Q: The binder covers a helix and the surrounding loops on methylated-DNA--protein-cysteine methyltransferase, an enzyme that repairs alkylated guanine in DNA. Here are the sequences. What does the starting design do there?
Target: MKHSGGRSSARSAVGTIRHGTGTSPLGPILVGVSEQGICGLFVLLDGSALHALGRLHRHYPGAELVEDQATVAALLPRVTDFLYGKDDCRDLPIDMTSGTPFQRRVWESLRNIPRGETRTYGEVAEAIGHPRAARAVGAACGINPVSLLVPCHRVVASGGSLGGYGWGLERKQALLDLERE
Starting design: EFLADEEFDKFFAFLRKNLKDKKDKERLEKIKKAFISARFDDKELQELEDLVKKNGIGDSEKFERYKEKFGF

Co-folded model of the target and the binder:
Amino acid sequence: MKHSGGRSSARSAVGTIRHGTGTSPLGPILVGVSEQGICGLFVLLDGSALHALGRLHRHYPGAELVEDQATVAALLPRVTDFLYGKDDCRDLPIDMTSGTPFQRRVWESLRNIPRGETRTYGEVAEAIGHPRAARAVGAACGINPVSLLVPCHRVVASGGSLGGYGWGLERKQALLDLERE
Amino acid sequence: EFLADEEFDKFFAFLRKNLKDKKDKERLEKIKKAFISARFDDKELQELEDLVKKNGIGDSEKFERYKEKFGF
Repeated sequence: MKHSGGRSSARSAVGTIRHGTGTSPLGPILVGVSEQGICGLFVLLDGSALHALGRLHRHYPGAELVEDQATVAALLPRVTDFLYGKDDCRDLPIDMTSGTPFQRRVWESLRNIPRGETRTYGEVAEAIGHPRAARAVGAACGINPVSLLVPCHRVVASGGSLGGYGWGLERKQALLDLERE
Repeated sequence: EFLADEEFDKFFAFLRKNLKDKKDKERLEKIKKAFISARFDDKELQELEDLVKKNGIGDSEKFERYKEKFGF
């Protein structure tokens, strides 16, 4: 009864993450799902899942990673519909427990940015009550574990540049162009 | 709000102070530039954590306070 289960540290509460790969309009992706919801979505750079699995492990170092293509395959149509604006996926549970309280506030705020709109890093900082924390917002965006569905691509720099994006600025621009259609 | 610019400068000054190796200081400068330009992602975070571990900074209460404030 007084075993270690209730004394696990933060970020170790996720026990099992089911993961798989699939295609998307922007290329192959890896998706991870925990008991709390979608906990990872990563582009497969050079077609390899190894980098994406490494990122998943980084966010959830205590979790058991289990391949489950059927679970992921069931989610892929929702990701595709999100990209084409047919589904905003607001009802999909997203597991943000890998994040600090600040990171979670940023990621939750990003989900409120409508398709076809952008915000600057400073505007996001203001929206979450930390108006002078734009650089910290940028860092939180850069380590977003659930690409696309937590839409960090919709956050841009105020000086006319895109800022950063985990799988490249060409994809960020393409995604923004797609969302303006 | 006490903030991002002054705390950012303090954080990177603290890190630089605790590095002896010229190569490590150069790596830190690259990380700092990425942070300023909103290009900081998992790669830079991994490099930062590696620098912190190599130089014995990771158990510092001061590092943990900065880490939490900047959202790492």

A: Its Phe35 and Ile36, on helix 2, lie against the target's Arg135, and Phe35 and Phe40 reach Ala139. Ala38 pairs backbone to backbone with Gly164. On helix 3, Asp42 and Glu49 form salt bridges with Arg55 and Arg58. All effects on binding described here come from computed scoring of the interface, not from experiments, and the structures are computed too.

Q: The first design edits Glu1Leu at the tail, Ala38Thr in the loop after helix 2, and Asp42Tyr at the start of helix 3. What happens?

A: It is predicted to diminish binding strongly, so the baseline stays. Ala38 touches the target's Tyr121 and Asp42 pairs with Arg55, but the edited residues have no reliable modelled placement. The contacts cannot say which edit is to blame.

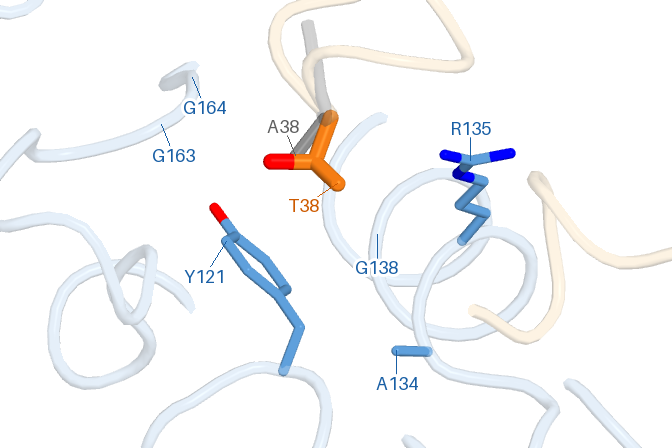
Close-up of Ala38Thr near the target's Tyr121, Arg135 and Gly164, with the old side chain gray, the new one orange and the target blue, the variant laid onto the earlier pose. Only one of the repeated predictions is pictured each time, with dashes for its possible hydrogen bonds; the text counts only contacts that most of the models share.

Q: Now Asp5Gln on helix 1, Phe35Tyr on helix 2, Ala38Leu and Asp42Tyr, together. Does that help?

A: No, a large predicted loss, and the baseline is unchanged. Ala38 sits by the target's Tyr121 and Gly164, and the new side chains again lack a dependable position. Leucine, like threonine, is bulkier than alanine, so space at 38 may be short, though three other edits came along.

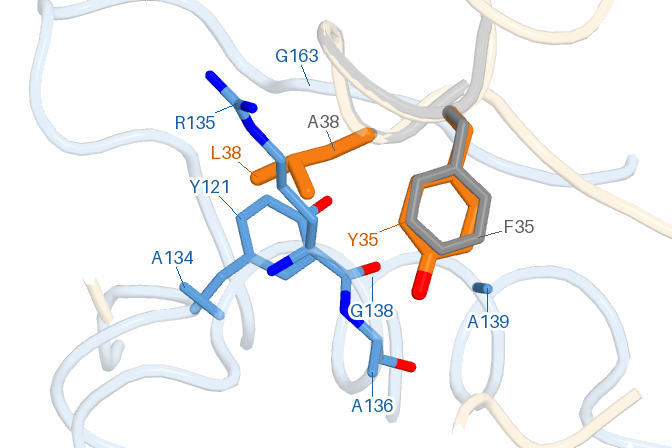
Close-up of Ala38Leu and Phe35Tyr by the target's Tyr121, Arg135 and Ala139, laid onto the earlier pose.

Q: What of Ile36Glu on helix 2, Arg39Met in the loop, Gln46Glu on helix 3 and Phe72Tyr at the tail end?

A: This design is expected to hurt binding, and it is set aside. Ile36 rests on the target's Arg135, whereas Glu36 keeps no lasting contact. Elsewhere there are gains: Met39 settles against Gly164, Glu46 forms a salt bridge with Arg58, and the binder's Asp9 forms one with Arg135. These don't explain the loss; giving up the contact at 36 may contribute.

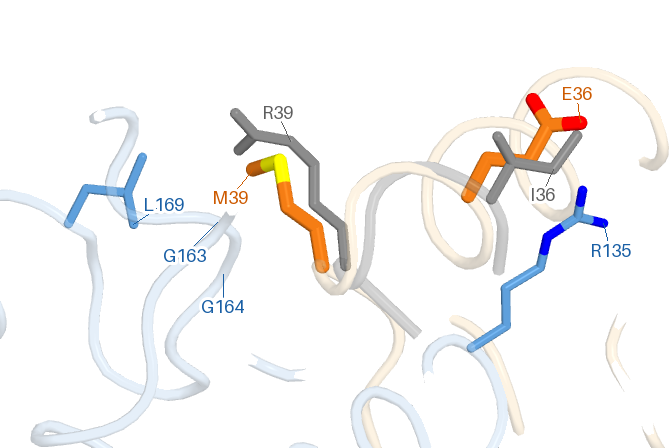
Close-up of Arg39Met and Ile36Glu near the target's Arg135, Gly163, Gly164 and Leu169.

Q: And Leu3Met near the start, with Asp42Asn and Leu45Gln on helix 3?

A: Binding is predicted to drop sharply, so the baseline holds. Leu45 lies against the target's Ile143, and Asp42 pairs with Arg55. Glutamine is more polar than leucine, a plausible handicap beside isoleucine, but the edited side chains are not placed reliably and the edits aren't separated.

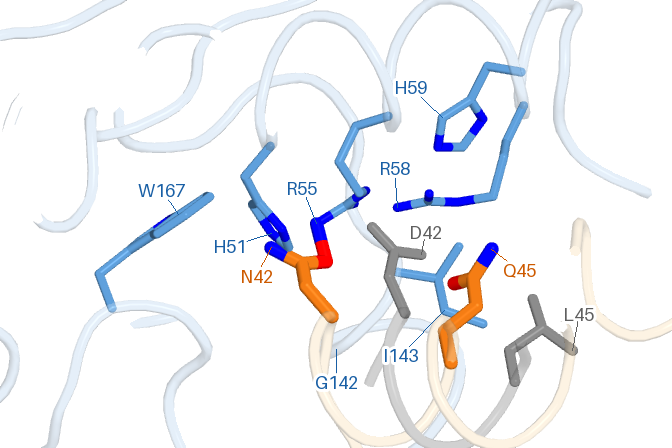
Close-up of Asp42Asn and Leu45Gln near the target's Arg55, Arg58 and Ile143.

Q: Would a smaller set do better: Glu1Pro and Asp42Ser?

A: A predicted loss, plain rather than large, and the baseline stays. Glu1 only grazes the target's Arg132, while Asp42 has its salt bridge to Arg55. Serine carries no charge to replace it, but with no trustworthy pose for either new residue, the cause remains open.

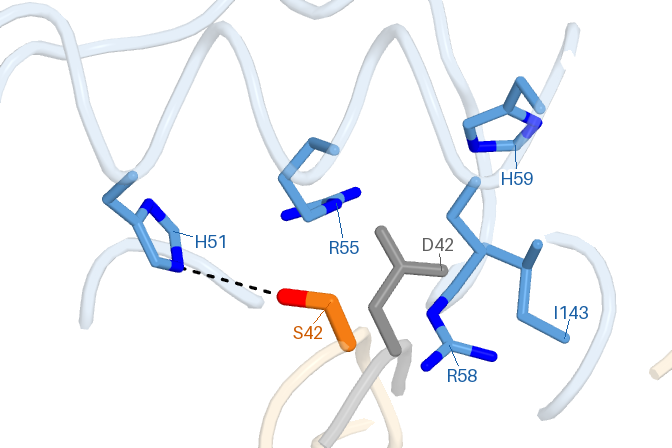
Close-up of Asp42Ser near the target's Arg55, Arg58 and His59.

Q: Next, Phe2Tyr and Leu3Thr near the start, with Phe40Ser and Asp41Trp in the loop before helix 3?

A: It is expected to hurt binding badly and is dropped. Phe40 covers the target's Ala139, and Asp41 lies by Gly142. Serine is too small and polar to replace the phenylalanine's greasy surface, which may be part of the trouble, but none of the four new residues has a firm modelled position.

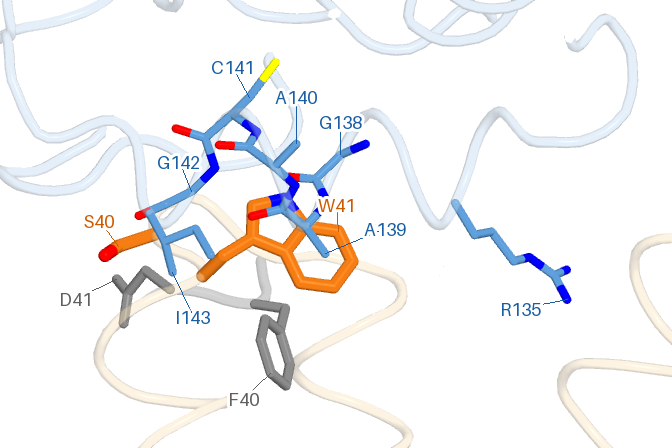
Close-up of Asp41Trp and Phe40Ser near the target's Ala139, Gly142 and Ile143, laid onto the earlier pose.

Q: Phe2Trp with Phe40Gln, then?

A: Another large predicted loss; the baseline survives. Phe2 has no lasting contact in the baseline, while Phe40 touches the target's Ala139. Glutamine is polar where an aromatic ring met alanine, a likely drawback, but the tryptophan can't be ruled out.

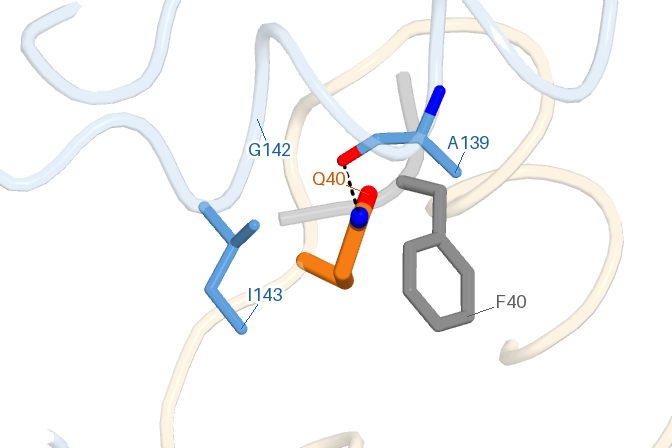
Close-up of Phe40Gln near the target's Ala139, Gly142 and Ile143.

Q: What about three edits at the start of the chain: Glu1Ser, Phe2Leu and Ala4Val?

A: Binding is predicted to be greatly diminished, and nothing carries forward. Glu1 and Ala4 only brush the target's Arg132, and Phe2 has no steady partner. Such slight contacts do not account for so large an effect.

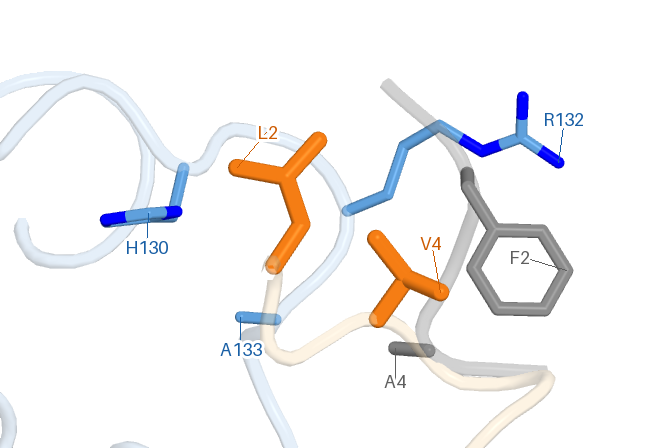
Close-up of Ala4Val and Phe2Leu near the target's His130, Arg132 and Ala133.

Q: Glu1Met with Asp41Glu, which keeps the charge at 41?

A: A severe predicted loss, so the baseline remains. Asp41 sits against the target's Gly142. Because glutamate has the same charge, its extra length might matter, but Glu1Met is a second suspect and neither new side chain is placed with confidence.

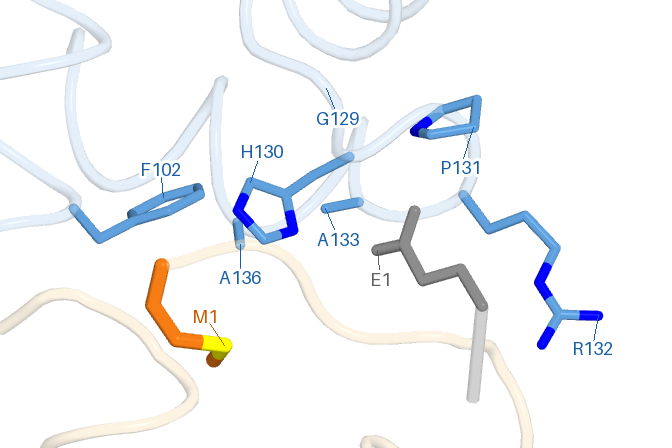
Close-up of Glu1Met near the target's Phe102, His130, Arg132 and Ala133, laid onto the earlier pose.

Q: Ser37Asn at the end of helix 2 and Phe70Leu on helix 4?

A: This pair is predicted to boost binding and becomes the baseline. Asn37 brushes the target's Gly164 as well as Gly163, and Leu70 keeps the same light touch on Ala136. Asp42, unedited, gains a hydrogen bond to His59. These changes are too small to show which edit helps.

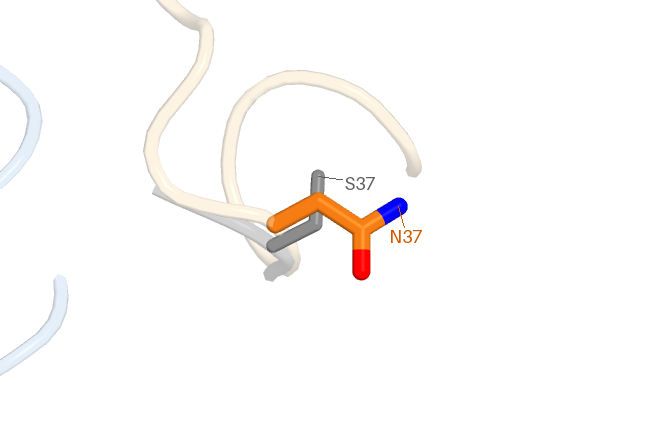
Close-up of Ser37Asn, with no target residue close enough to be drawn.

Q: From that baseline, Ala4Thr, Ile36Asp and Ala38Gly?

A: A large predicted gain, and all three edits carry forward. Asp36 forms a salt bridge with the target's Arg135, where Ile36 had only lain against it; opposite charges suit each other there. Gly38 trades the backbone pairing with Gly164 for a backbone hydrogen bond to Tyr121. The binder also shifts, bringing Phe2 against Ala133 and Ala136 while Phe35 lets go of Arg135 and Ala139, so no single edit earns the credit.

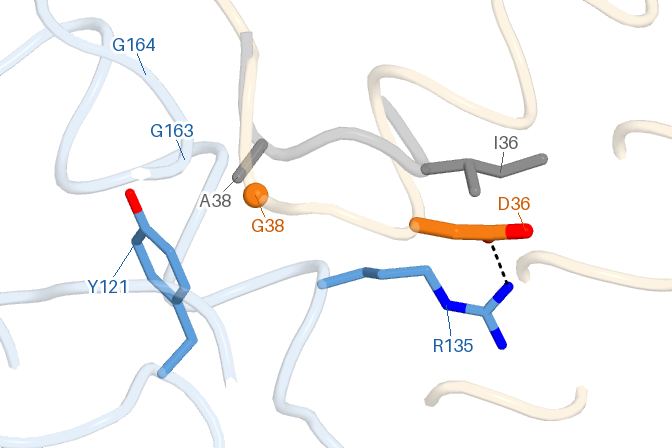
Close-up of Ala38Gly and Ile36Asp near the target's Tyr121, Arg135, Gly163 and Gly164.

Q: Next come Leu3Met, Asp42Pro, Glu68Lys on helix 4 and Phe72Leu. What do they do?

A: Together they are expected to help, and they form the new baseline. Surprisingly, Asp42 had salt bridges with the target's Arg55 and Arg58 and a hydrogen bond to His51, while Pro42 merely grazes Gly166. So that charge is not essential here. Leu70 now rests on Ala139 and Asp5 on Ala134, possible compensation, though the edits aren't separated.

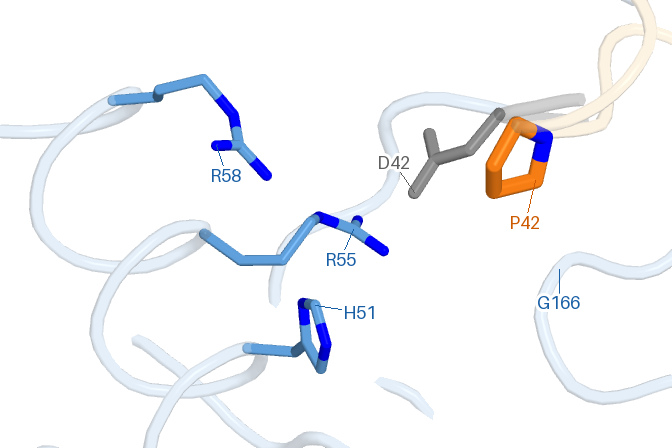
Close-up of Asp42Pro near the target's His51, Arg55, Arg58 and Gly166.

Q: On this baseline, how do Phe2Ser, Met3Trp and Lys68Ile fare?

A: Badly: a large predicted loss, and the baseline stands. Phe2 had nestled against the target's Phe102, His130 and Ala133; Ser2 keeps only Phe102. Serine's small size probably leaves that spot underfilled. Trp3 touches the target as lightly as Met3 did, and Ile68 makes only a slight contact.

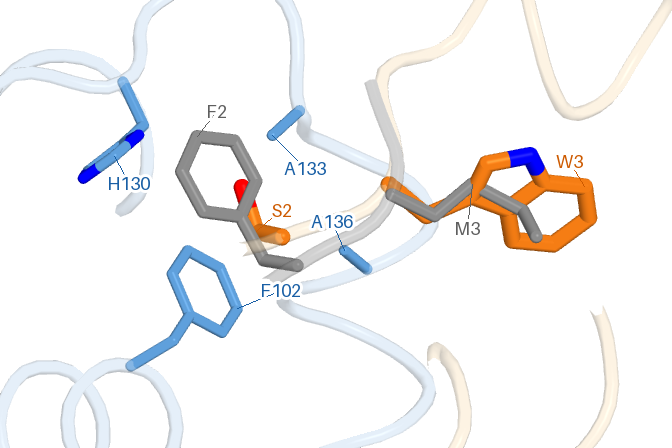
Close-up of Phe2Ser and Met3Trp near the target's Phe102, His130, Ala133 and Ala136.

Q: Phe2Leu together with Asp5Ser?

A: The pair is predicted to diminish binding greatly, and it is rejected. Asp5 is busy in the baseline: its side chain forms a salt bridge with the target's Arg135 and hydrogen bonds to the backbone of Ala134 and Arg135. Serine has no charge for that bridge, a likely cost. Leucine also lacks the ring at 2, so the blame can't be divided.

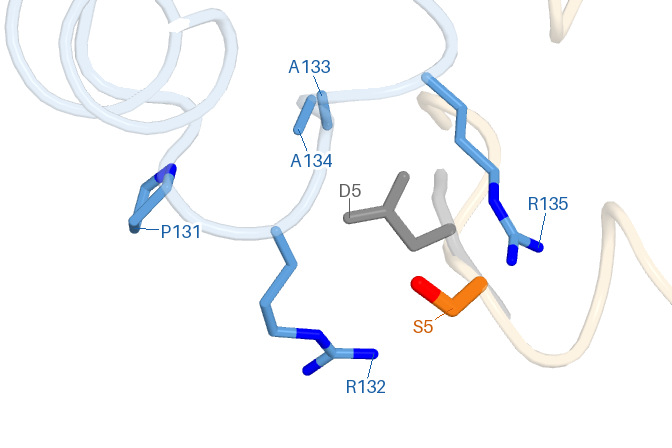
Close-up of Asp5Ser near the target's Arg132, Ala133, Ala134 and Arg135.

Q: Then Asn37Leu, Phe40Gln and Leu70Ile?

A: Binding is expected to suffer heavily, leaving the baseline in place. Asn37 loses its hydrogen bond to the target's Ser161, which leucine's side chain cannot make. Gln40 still touches Gly138 and Ala139 and bonds to Arg135's backbone, while Ile70 loses Ala139. A new salt bridge from the binder's Asp9 to Arg135 does not rescue the design.

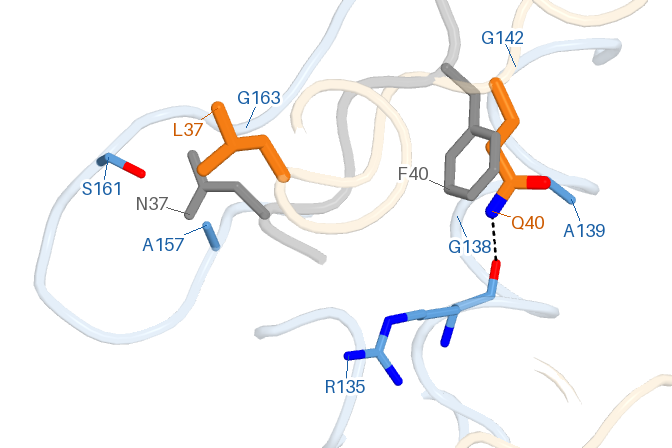
Close-up of Phe40Gln and Asn37Leu near the target's Arg135, Ala139, Ser161 and Gly163.

Q: How about Glu6Phe and Ala13Ile on helix 1, Asn37Ser, and Lys68Arg?

A: A large predicted loss; no edit is kept. Asn37 bonds to the target's Ser161, but none of the new residues has a dependable placement. Serine is polar too, so polarity alone doesn't explain the result, and any of the four could be responsible.

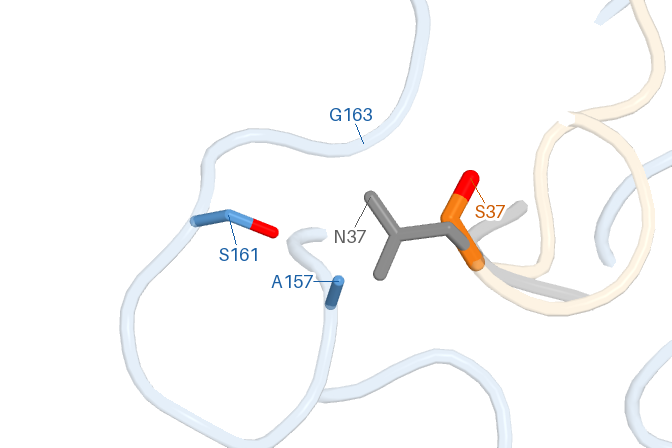
Close-up of Asn37Ser near the target's Ala157, Ser161 and Gly163, laid onto the earlier pose.

Q: Glu1Val, Glu6Lys and Asn37Phe?

A: This too is expected to hurt binding severely, and the baseline stays. Phe37 brushes the target's Tyr121, Ala157, Gly163 and Gly164 but loses the hydrogen bond to Ser161, which its nonpolar side chain can't replace. Lys6 gives up a faint touch on Arg132, and Val1 changes little.

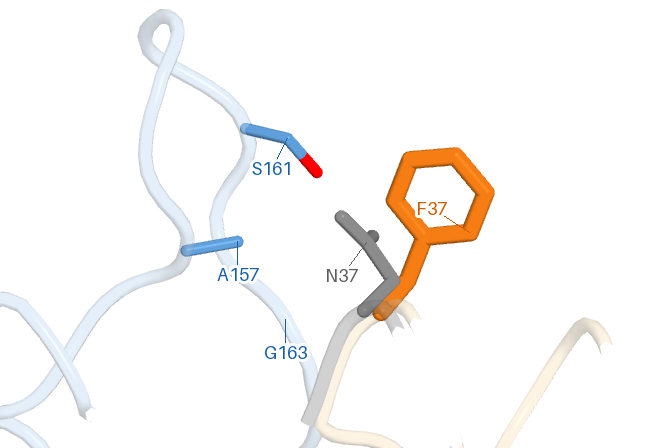
Close-up of Asn37Phe near the target's Ala157, Ser161 and Gly163.

Q: And Glu1Arg, Asp36Glu, Lys68Asp and Leu72Arg?

A: Binding is predicted to fall steeply, so the baseline is kept. Glu36 retains the salt bridge to the target's Arg135, and Arg72 gains contacts with Met1 and Lys2. Leu70, however, lets go of Ala139. Placing Arg72 beside Lys2 sets like charges together, a possible penalty, but the contacts don't settle the matter.

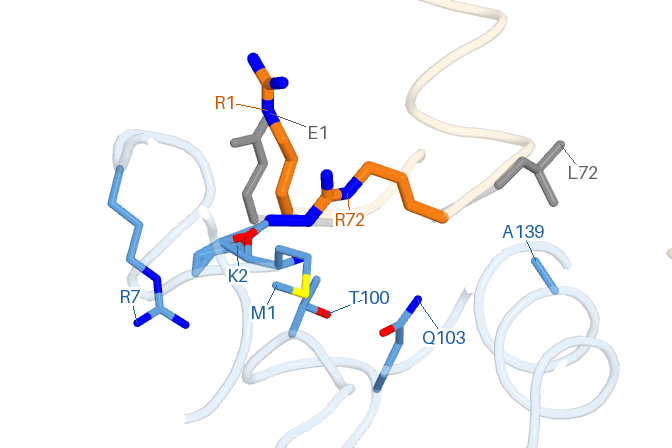
Close-up of Leu72Arg and Glu1Arg near the target's Met1, Lys2, Phe102 region residue Gln103, and Ala139.

Q: Which design is the overall best, then?

A: The one that brought in Leu3Met, Asp42Pro, Glu68Lys and Phe72Leu on top of the earlier gains. Its binding is predicted to be far better than the starting design's.
Final design: EFMTDEEFDKFFAFLRKNLKDKKDKERLEKIKKAFDNGRFDPKELQELEDLVKKNGIGDSEKFERYKKKLGL

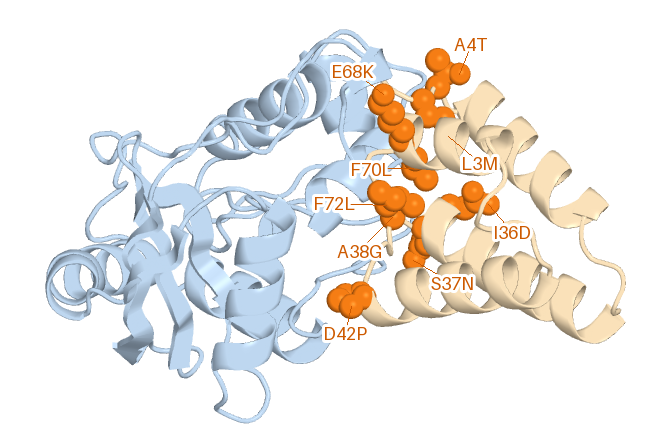
The whole final complex, with the target pale blue, the binder pale orange, and the side chains that differ from the start shown as orange spheres.

Q: What does this target want from a binder?

A: The predictions favor acids facing the target's Arg135: Asp36 and Asp5 both pair with it. Glutamate at 36 appears only in losing designs, always with other edits, so aspartate is the safer choice. They favor phenylalanine at 2, against Phe102, His130 and Ala133, and at 40, over Arg135, Gly138 and Ala139; every replacement tried at either position sits in a losing design. Position 37 favors asparagine, bonded to Ser161, over leucine, phenylalanine or serine. Position 38 favors glycine, with bulkier threonine and leucine best avoided. Leucine at 70 suits Ala139, and aspartate at 41, near Gly164 and Tyr165, is best left alone. At 42, proline works in company, so a salt bridge to Arg55 or Arg58 is dispensable. Most edits were tested in groups, so these remain leanings, not proofs.